# A minibinder for a bacterial lipocalin-domain protein

The target is a lipocalin/cytosolic fatty-acid binding domain-containing protein from the Bacteroidota/Chlorobiota group.

Target sequence: MLLLFITTNVNAQELQPVYSVNLNLYAGTWYEIASFPKRFQKNCEYTTANYTITSKGYMLVENRCTKNKKLFYIKGKAFSKKNSGNAKLKVQFLWPFRTKYWIIDLAQDYSYAVVSHPNKKSLWILSRTSTINEEVYQEILSQLKEKGFDINKLKKTKQI

Starting binder: MSEEEKELNKLMSVENRKEFIKEPLGIEDEEDMPNVEGFNPKKIIKGFVKRGIFKSEKSAYKYLKKNFGVDVPYEDEEEQ

Predicted complex (target, then binder):
Amino acid sequence: MLLLFITTNVNAQELQPVYSVNLNLYAGTWYEIASFPKRFQKNCEYTTANYTITSKGYMLVENRCTKNKKLFYIKGKAFSKKNSGNAKLKVQFLWPFRTKYWIIDLAQDYSYAVVSHPNKKSLWILSRTSTINEEVYQEILSQLKEKGFDINKLKKTKQI
Amino acid sequence: MSEEEKELNKLMSVENRKEFIKEPLGIEDEEDMPNVEGFNPKKIIKGFVKRGIFKSEKSAYKYLKKNFGVDVPYEDEEEQ
């Protein structure tokens, strides 16, 4: 019967970003708490992202990590899609190549954020501090699971 | 155009250019990729180094050799 099909589809609904983001509050430094592993970013430790507002209609992006005891800085730009409430961004590390950056969860006090590509193959859990309360982290994971992410793929990023 | 640059253009297929660009930039969808046929691999390498994606051109050439089998002789200028 098709009724069972309908109920299972509720858990696989299309990914939605948050309604609105104040980029002045979103700017600054974020610690990466966990992410889906990427082959090129393998063995990155102490990973942070910094966003700086500019008057030119974009944010400056600076991603940092330590890899084999060497510090790497990756610089780029983030652009907000019109009429997305600043929740759908595109990040450009090398012109003209851009990748989608959707803010899909955001604490009311901007203490944590969850970022994904809409295809669900990229996921980052970000925090203003290098650690995150475990109860908050587990609630984030529960919400991600309900949104159809394979949370078993998440790898905790070394921050201490 | 240097001989190194000419050799890179010769050895880098469109598929290899796509993968060389996608992986370091974290691009996952083909729809996010523009047509890369006209992109100069040497200029891409220089851009990657400028943005911090590779520490040096030498490290980018090591990556190309290891992951794509592209073995372009580069001058040993860094040995001094």
């Amino acid at each position: 019967m098709l009724l069972l099909f309908i109920t299972t589809n509720v858990n696989a609904q299309e990914l939605q970003p948050v309604y609105s983001v104040n980029l002045n509050l979103y700017a600054g430094t974020w610690y990466e708490i966990a992410s889906f592993p990427k082959r090129f970013q393998k063995n990155c430790e102490y990973t942070t992202a910094n966003y700086t507002i500019t008057s030119k209609g974009y944010m400056l992006v600076e991603n940092r990590c330590t890899k084999n005891k060497k510090l790497f800085y990756i610089k780029g730009k983030a652009f907000s899609k019109k009429n997305s409430g600043n929740a759908k961004l595109k990040v450009q590390f090398l012109w003209p190549f851009r990748t989608k950056y959707w803010i899909i969860d955001l604490a009311q006090d901007y203490s944590y954020a969850v970022v994904s590509h809409p295809n669900k193959k990229s996921l980052w859990i970000l925090s203003r501090t290098s650690t995150i309360n475990e109860e908050v982290y587990q609630e984030i994971l529960s919400q991600l699971k309900e949104k159809g992410f394979d949370i078993n793929k998440l790898k905790k990023t070394k921050q201490i | 155009m240097s001989e190194e640059e000419k050799e890179l253009n010769k050895l880098m297929s469109v598929e290899n250019r796509k993968e060389f660009i996608k992986e370091p930039l974290g691009i996952e969808d083909e729809e996010d990729m523009p047509n890369v046929e006209g992109f100069n691999p040497k200029k891409i390498i220089k851009g990657f180094v400028k943005r911090g994606i590779f520490k040096s051109e030498k490290s980018a050439y090591k990556y190309l050799k290891k992951n794509f089998g592209v073995d372009v002789p580069y001058e040993d200028e860094e040995e001094q």

All structures here are modelled, and all effects on binding are computed from them rather than measured.

## The target's backbone and the Arg39–Phe40 helix

Problem: In the starting binder, loop residue Asp32 only grazes target Arg98, Thr99, Lys100 and His117, while Arg51 in helix 3 pairs backbone to backbone with target Lys75. What does D32E/R51Q do?

Solution: Predicted binding is stronger, and this mutant becomes the template, the best design so far and the basis for further replacements. Glu32 hydrogen-bonds to target Thr99, His117 and the Lys100 backbone. Gln51 keeps the pairing and adds hydrogen bonds to the target backbone at Lys75 and Phe93. Either replacement could explain the gain.

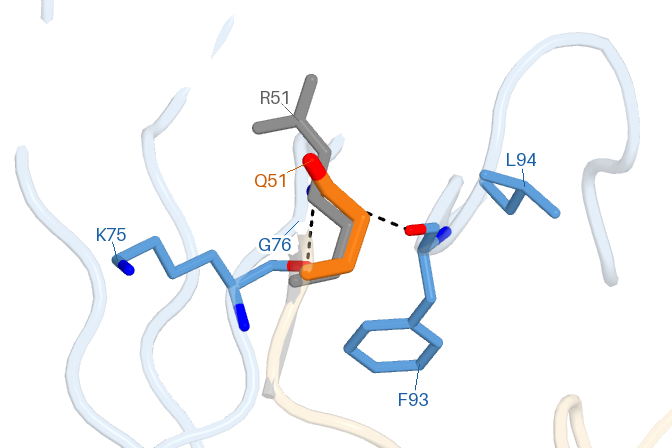
R51Q, with the old side chain gray, the new one orange, and target Lys75, Gly76, Phe93 and Leu94 blue. Only one of the repeated predictions is pictured each time, with dashes for its possible hydrogen bonds; only those that persist from model to model count as bonds in the text.

Problem: In binder helix 2, Glu23 forms a salt bridge with target Arg39, and Leu25 lies against target Phe93, Leu94 and Phe97. How does E23W/L25Y fare?

Solution: It scores far below the template and has no reliable docked position. Lost charge pairing or crowding by the larger rings may be responsible.

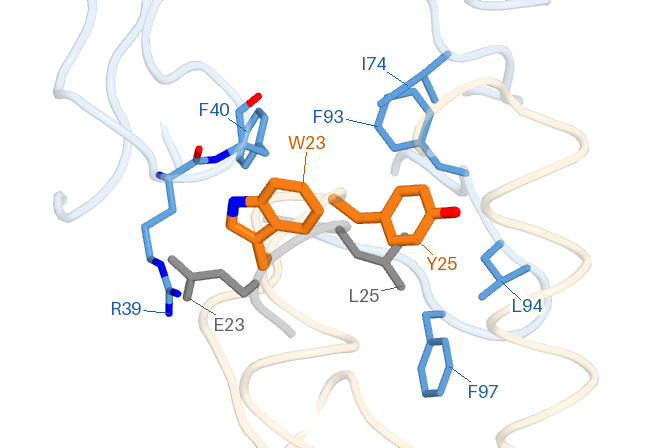
E23W/L25Y beside target Arg39, Phe40, Phe93, Leu94 and Phe97.

Problem: Binder Glu32 hydrogen-bonds to target Thr99, Lys100 and His117, and Tyr63 in helix 4 rests on target Phe40. What follows from E32L/Y63I?

Solution: Predicted binding is much weaker, and the binder's placement is uncertain. Leucine's side chain cannot hydrogen-bond and isoleucine lacks tyrosine's reach, so both sites may suffer.

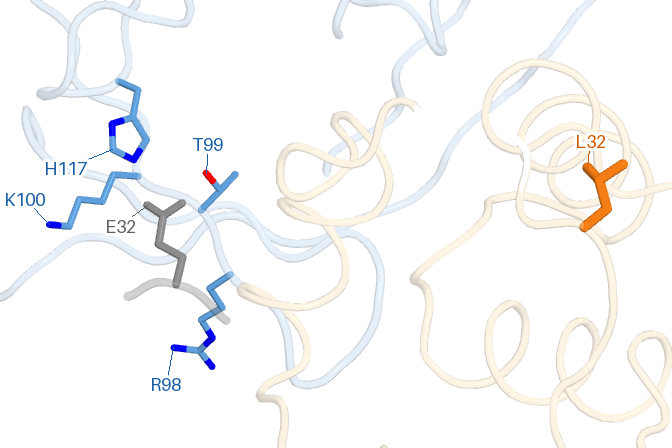
E32L overlaid on the template's pose, near target Thr99, Lys100 and His117.

Problem: E32Q/F54S alters the same glutamate and binder Phe54, a loop residue touching target Phe40. What is the effect?

Solution: The pair is predicted to be very harmful, leaving no dependable model of the complex. Glutamine can still hydrogen-bond, so the missing charge or the missing ring is a plausible cause.

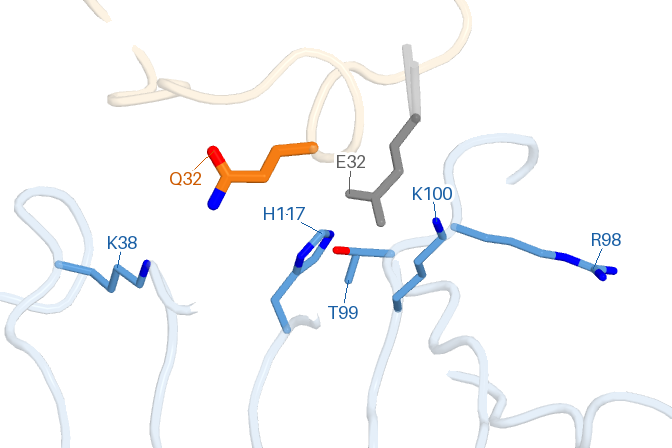
E32Q among target Lys38, Thr99, Lys100 and His117.

Problem: Binder Glu23 pairs with target Arg39, and Tyr63 meets the neighbouring target Phe40. Where does E23M/Y63T score?

Solution: Far below the template. Met23 only brushes target Phe40 and Thr63 makes no lasting contact, suggesting a loosened hold on this target helix.

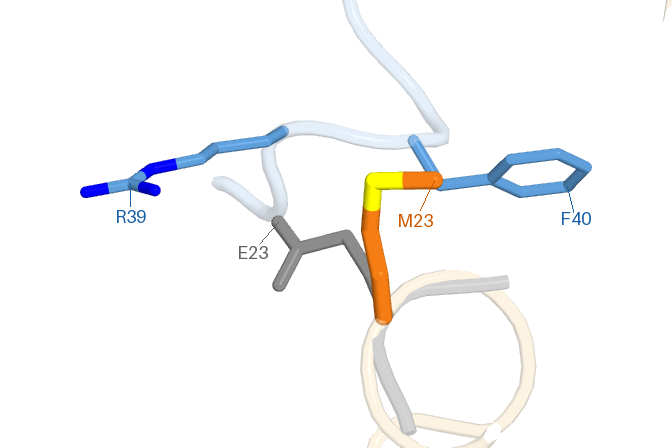
E23M beside target Arg39 and Phe40.

## The Phe72 strand and the Phe97 loop

Problem: Pro24 in binder helix 2 touches target Phe40, while loop residue Lys55 contacts target Phe72 and hydrogen-bonds to the target's Leu71 backbone. What does P24L/K55L do?

Solution: It is predicted to stabilize the complex and becomes the template. Leu55 lies against target Lys70 and Phe72, although Leu24 only skims target Phe40, and binder Ile53 and Phe54 lose their packing there. Nonpolar contact with the strand, or removal of a helical proline, may outweigh those losses.

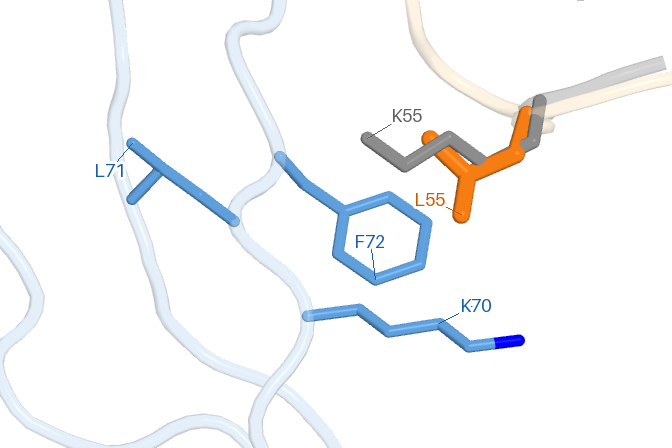
K55L beside target Lys70, Leu71 and Phe72.

Problem: In the binder's loops, Val36 touches target Phe97 and Tyr74 has no persistent target contact. How does V36L/Y74F compare?

Solution: Predicted binding is far weaker. Leu36 still meets target Phe97 and Phe74 remains unengaged, but binder Met33 loses Phe97 and contacts around target His117 rearrange. The loop may be sensitive to shape, though the contacts do not clearly explain so large a drop.

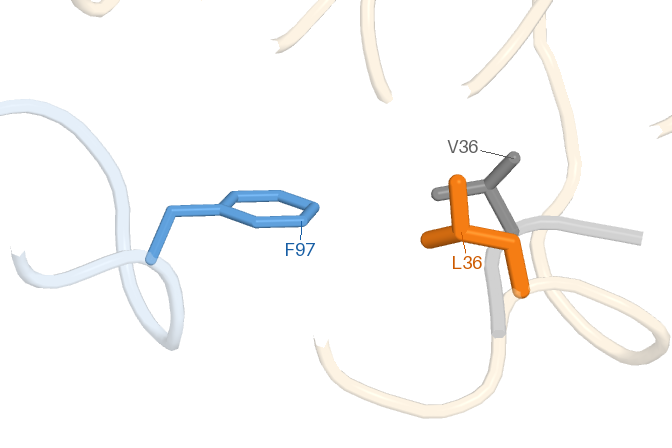
V36L next to target Phe97.

Problem: Binder loop residue Glu28 forms a salt bridge with target Lys38 and touches target Lys121; Gln51 bonds to the target backbone at Lys75 and Phe93. What about E28Y/Q51L?

Solution: This mutant scores far below the template and cannot be placed reliably. Both replacements remove polar interactions that probably help position the binder.

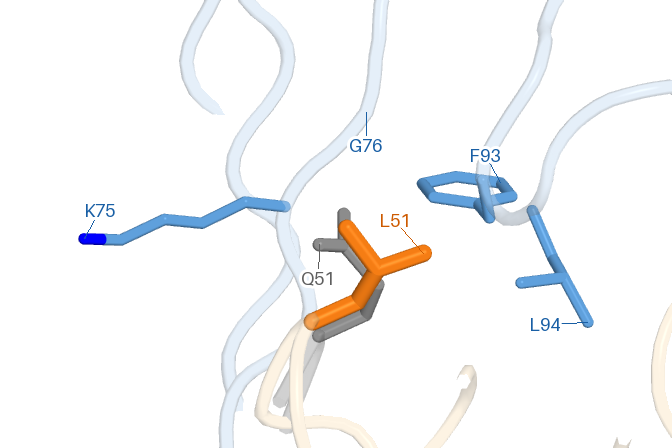
Q51L near target Lys75, Gly76, Phe93 and Leu94.

Problem: Ile21 in binder helix 2 contacts target Phe97, and Gln51 links target Lys75 and Phe93. What happens with I21V/Q51K?

Solution: It is predicted to destabilize the complex severely, and no trustworthy arrangement emerges. Valine may fall short of the ring, and lysine cannot reproduce an amide's bonding geometry.

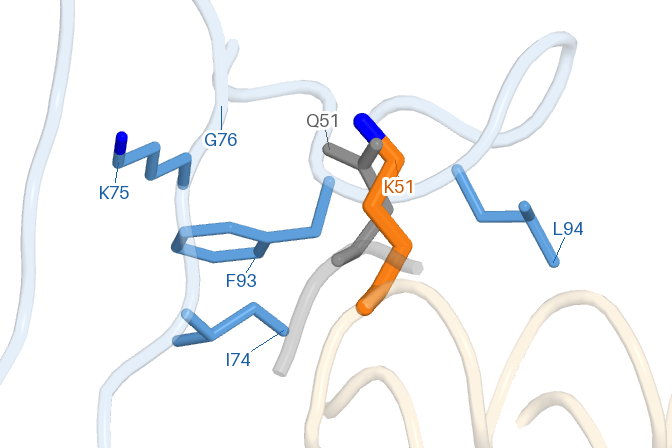
Q51K near target Ile74, Lys75, Phe93 and Leu94.

Problem: Binder Glu23 pairs with target Arg39, and Phe48 in helix 3 covers target Leu94. How does E23L/F48I score?

Solution: It falls far below the template, with its docking unresolved. The lost salt bridge, poorer coverage by isoleucine, or both could be responsible.

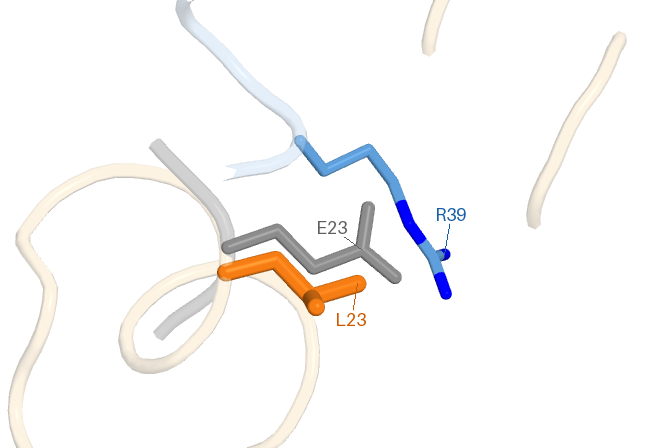
E23L beside target Arg39.

Problem: Binder loop residue Phe39 sits against target Pro96 and Phe97, while Tyr63 now only grazes target Arg39. What does F39V/Y63R do?

Solution: Predicted binding is much weaker, without a credible bound structure. Valine offers less nonpolar surface, and the new arginine may repel target Arg39.

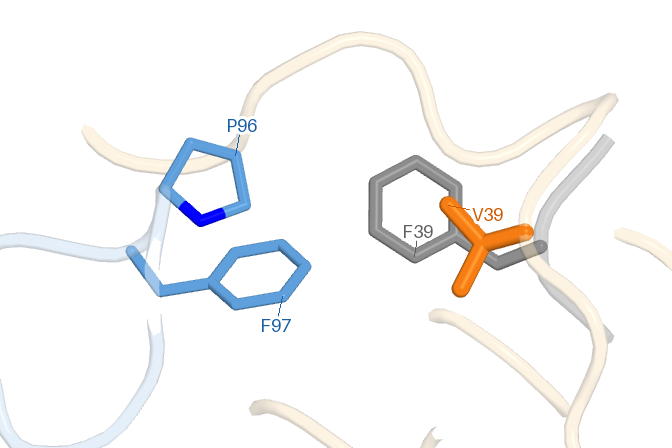
F39V beside target Pro96 and Phe97.

## The Phe40, Ile74 and Phe93 patch

Problem: Binder Leu24 lightly touches target Phe40, and loop residue Ile53 scarcely reaches target Ile74 and Phe93. What comes of L24I/I53F?

Solution: The pair is predicted to be helpful and is carried into the template. Ile24 settles against target Phe40, Phe53 spans target Phe40, Ile74 and Phe93, and binder Phe54 and Tyr63 regain Phe40. Fuller hydrophobic packing probably outweighs Glu32's lost hydrogen bond to target Thr99, though neither replacement is tested alone.

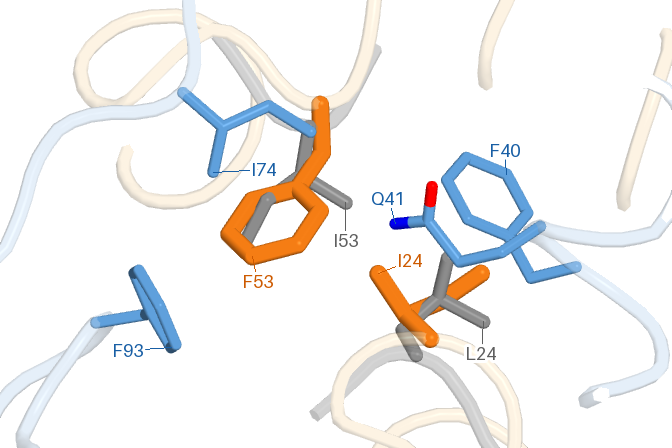
L24I/I53F with target Phe40, Gln41, Ile74 and Phe93.

Problem: Binder Gln51 bonds to target Lys75 and Phe93, and Leu55 rests on target Lys70 and Phe72. How does Q51L/L55A fare?

Solution: It scores far below the template. Leu51 touches target Leu94 but loses the hydrogen bonds, and Ala55 has no stable contact. The new nonpolar contact apparently cannot repay these losses.

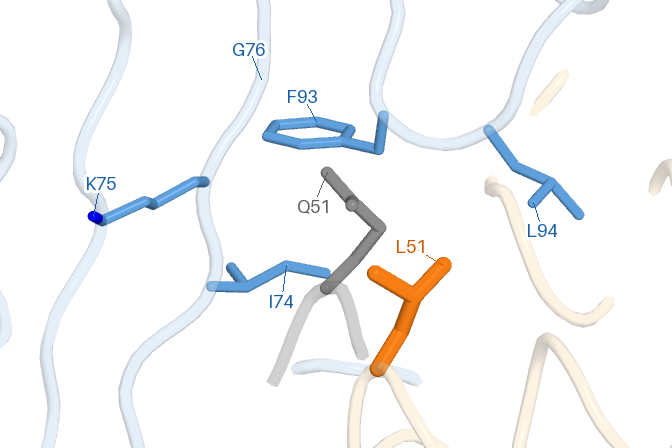
Q51L among target Ile74, Lys75, Phe93 and Leu94.

## The polar surface near His117 and the region around Leu94

Problem: Binder Glu32 touches target Thr99 and bonds to target His117 and the Lys100 backbone; Phe48 covers target Leu94. What does E32D/F48M do?

Solution: It is predicted to destabilize the complex greatly. Asp32 keeps the His117 bond but trades the backbone bond for a salt bridge with target Lys100, and Met48 hardly reaches Leu94. Keeping charge and hydrophobicity seems insufficient when length and shape change.

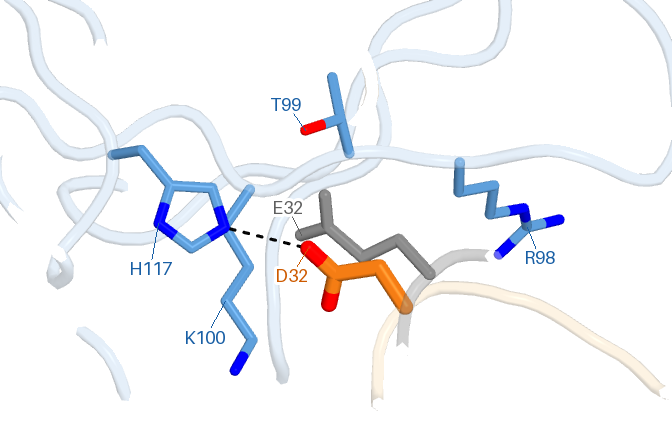
E32D near target Arg98, Thr99, Lys100 and His117.

Problem: Binder Ile24 contacts target Phe40, and Gln51 holds the target backbone at Lys75 and Phe93. What follows from I24L/Q51K?

Solution: Predicted binding is far weaker. The binder shifts, with Leu24 meeting target Phe97 and Lys51 finding no steady partner. An earlier template accommodates Leu24, so losing the glutamine is the likelier cause.

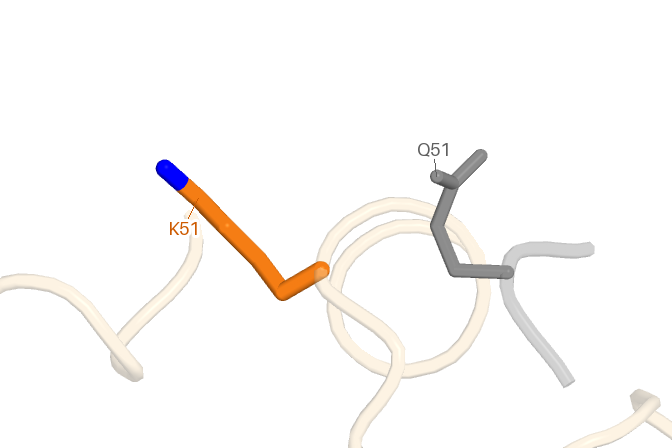
Q51K, with the template binder superimposed on the mutant's pose.

Problem: Binder Glu28 contacts target Lys38 and Lys121, and Glu32 reaches target Thr99, Lys100 and His117. How does E28D/E32K compare?

Solution: It is predicted to be very harmful. Asp28 exchanges target Lys38 for a salt bridge with Lys121 and a hydrogen bond to Asn119, while binder Lys32 disengages. A positive charge probably suits this lysine-rich surface poorly.

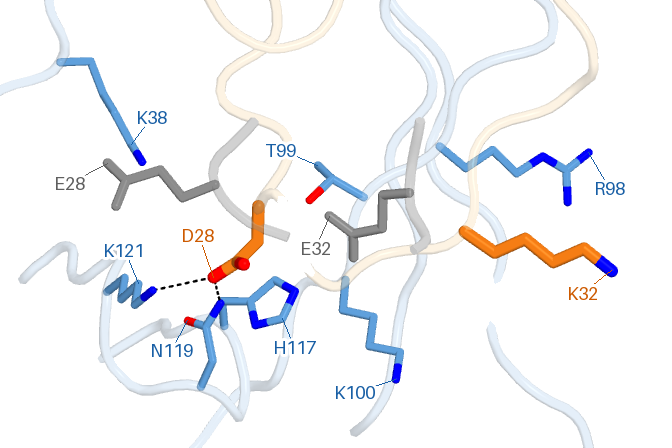
E28D/E32K with target Lys38, Lys100, His117, Asn119 and Lys121.

Problem: Binder Glu23 pairs with target Arg39, and Phe48 lies on target Leu94. Where does E23Y/F48L score?

Solution: Far below the template. Tyr23 meets target Phe40 and Phe93, and Leu48 retains Leu94. The added aromatic contacts apparently cannot offset losing the salt bridge, the Phe48 ring, or both.

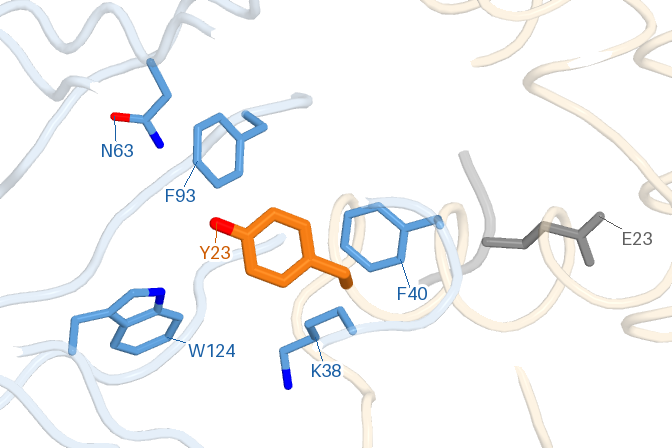
E23Y near target Lys38, Phe40 and Phe93, with the template binder superimposed on the mutant's pose.

Problem: Binder Gln51 hydrogen-bonds to target Lys75 and Phe93, and Leu55 contacts target Lys70 and Phe72. What does Q51E/L55Q do?

Solution: Predicted binding is much weaker. Glu51 only skims the target around Lys75 and Phe93, and Gln55 keeps just Phe72. Charged glutamate cannot donate hydrogen bonds to backbone carbonyls as glutamine can, which may explain part of the loss.

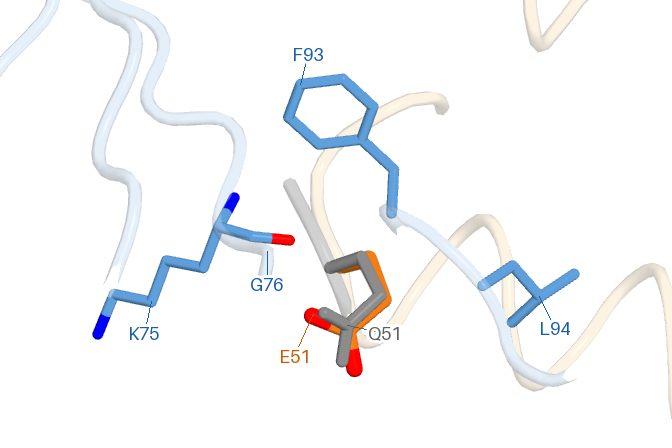
Q51E near target Lys75, Gly76, Phe93 and Leu94.

## The whole interface

The best design carries P24I/D32E/R51Q/I53F/K55L. It scores far above the starting binder, and its interface is modelled with confidence.

Final sequence: MSEEEKELNKLMSVENRKEFIKEILGIEDEEEMPNVEGFNPKKIIKGFVKQGFFLSEKSAYKYLKKNFGVDVPYEDEEEQ

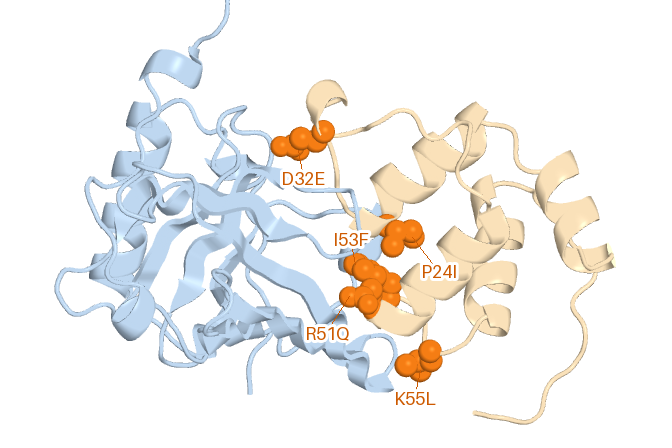
The final complex, with the target pale blue, the binder pale orange and side chains that differ from the start as orange spheres.

The predictions favor broad nonpolar coverage. Binder Ile24, Phe53, Phe54 and Tyr63 surround target Phe40, with Phe53 extending to target Ile74 and Phe93. Binder Ile21, Leu25, Ile27, Met33, Pro34, Val36 and Phe39 enclose target Phe97, while Phe48 covers target Leu94 and Leu55 meets target Lys70 and Phe72.

They also favor precisely placed polar groups on the binder: glutamates at 23 and 28 for target Arg39 and Lys38, a glutamate at 32 long enough to reach target His117 and the Lys100 backbone, and a glutamine at 51 for the target backbone at Lys75 and Phe93.

Because the replacements come in pairs, individual contributions remain inferences. Even so, the predictions argue against removing or shortening those glutamates, exchanging Gln51 for leucine or a charged residue, or giving up the binder's rings at 39, 48, 54 and 63.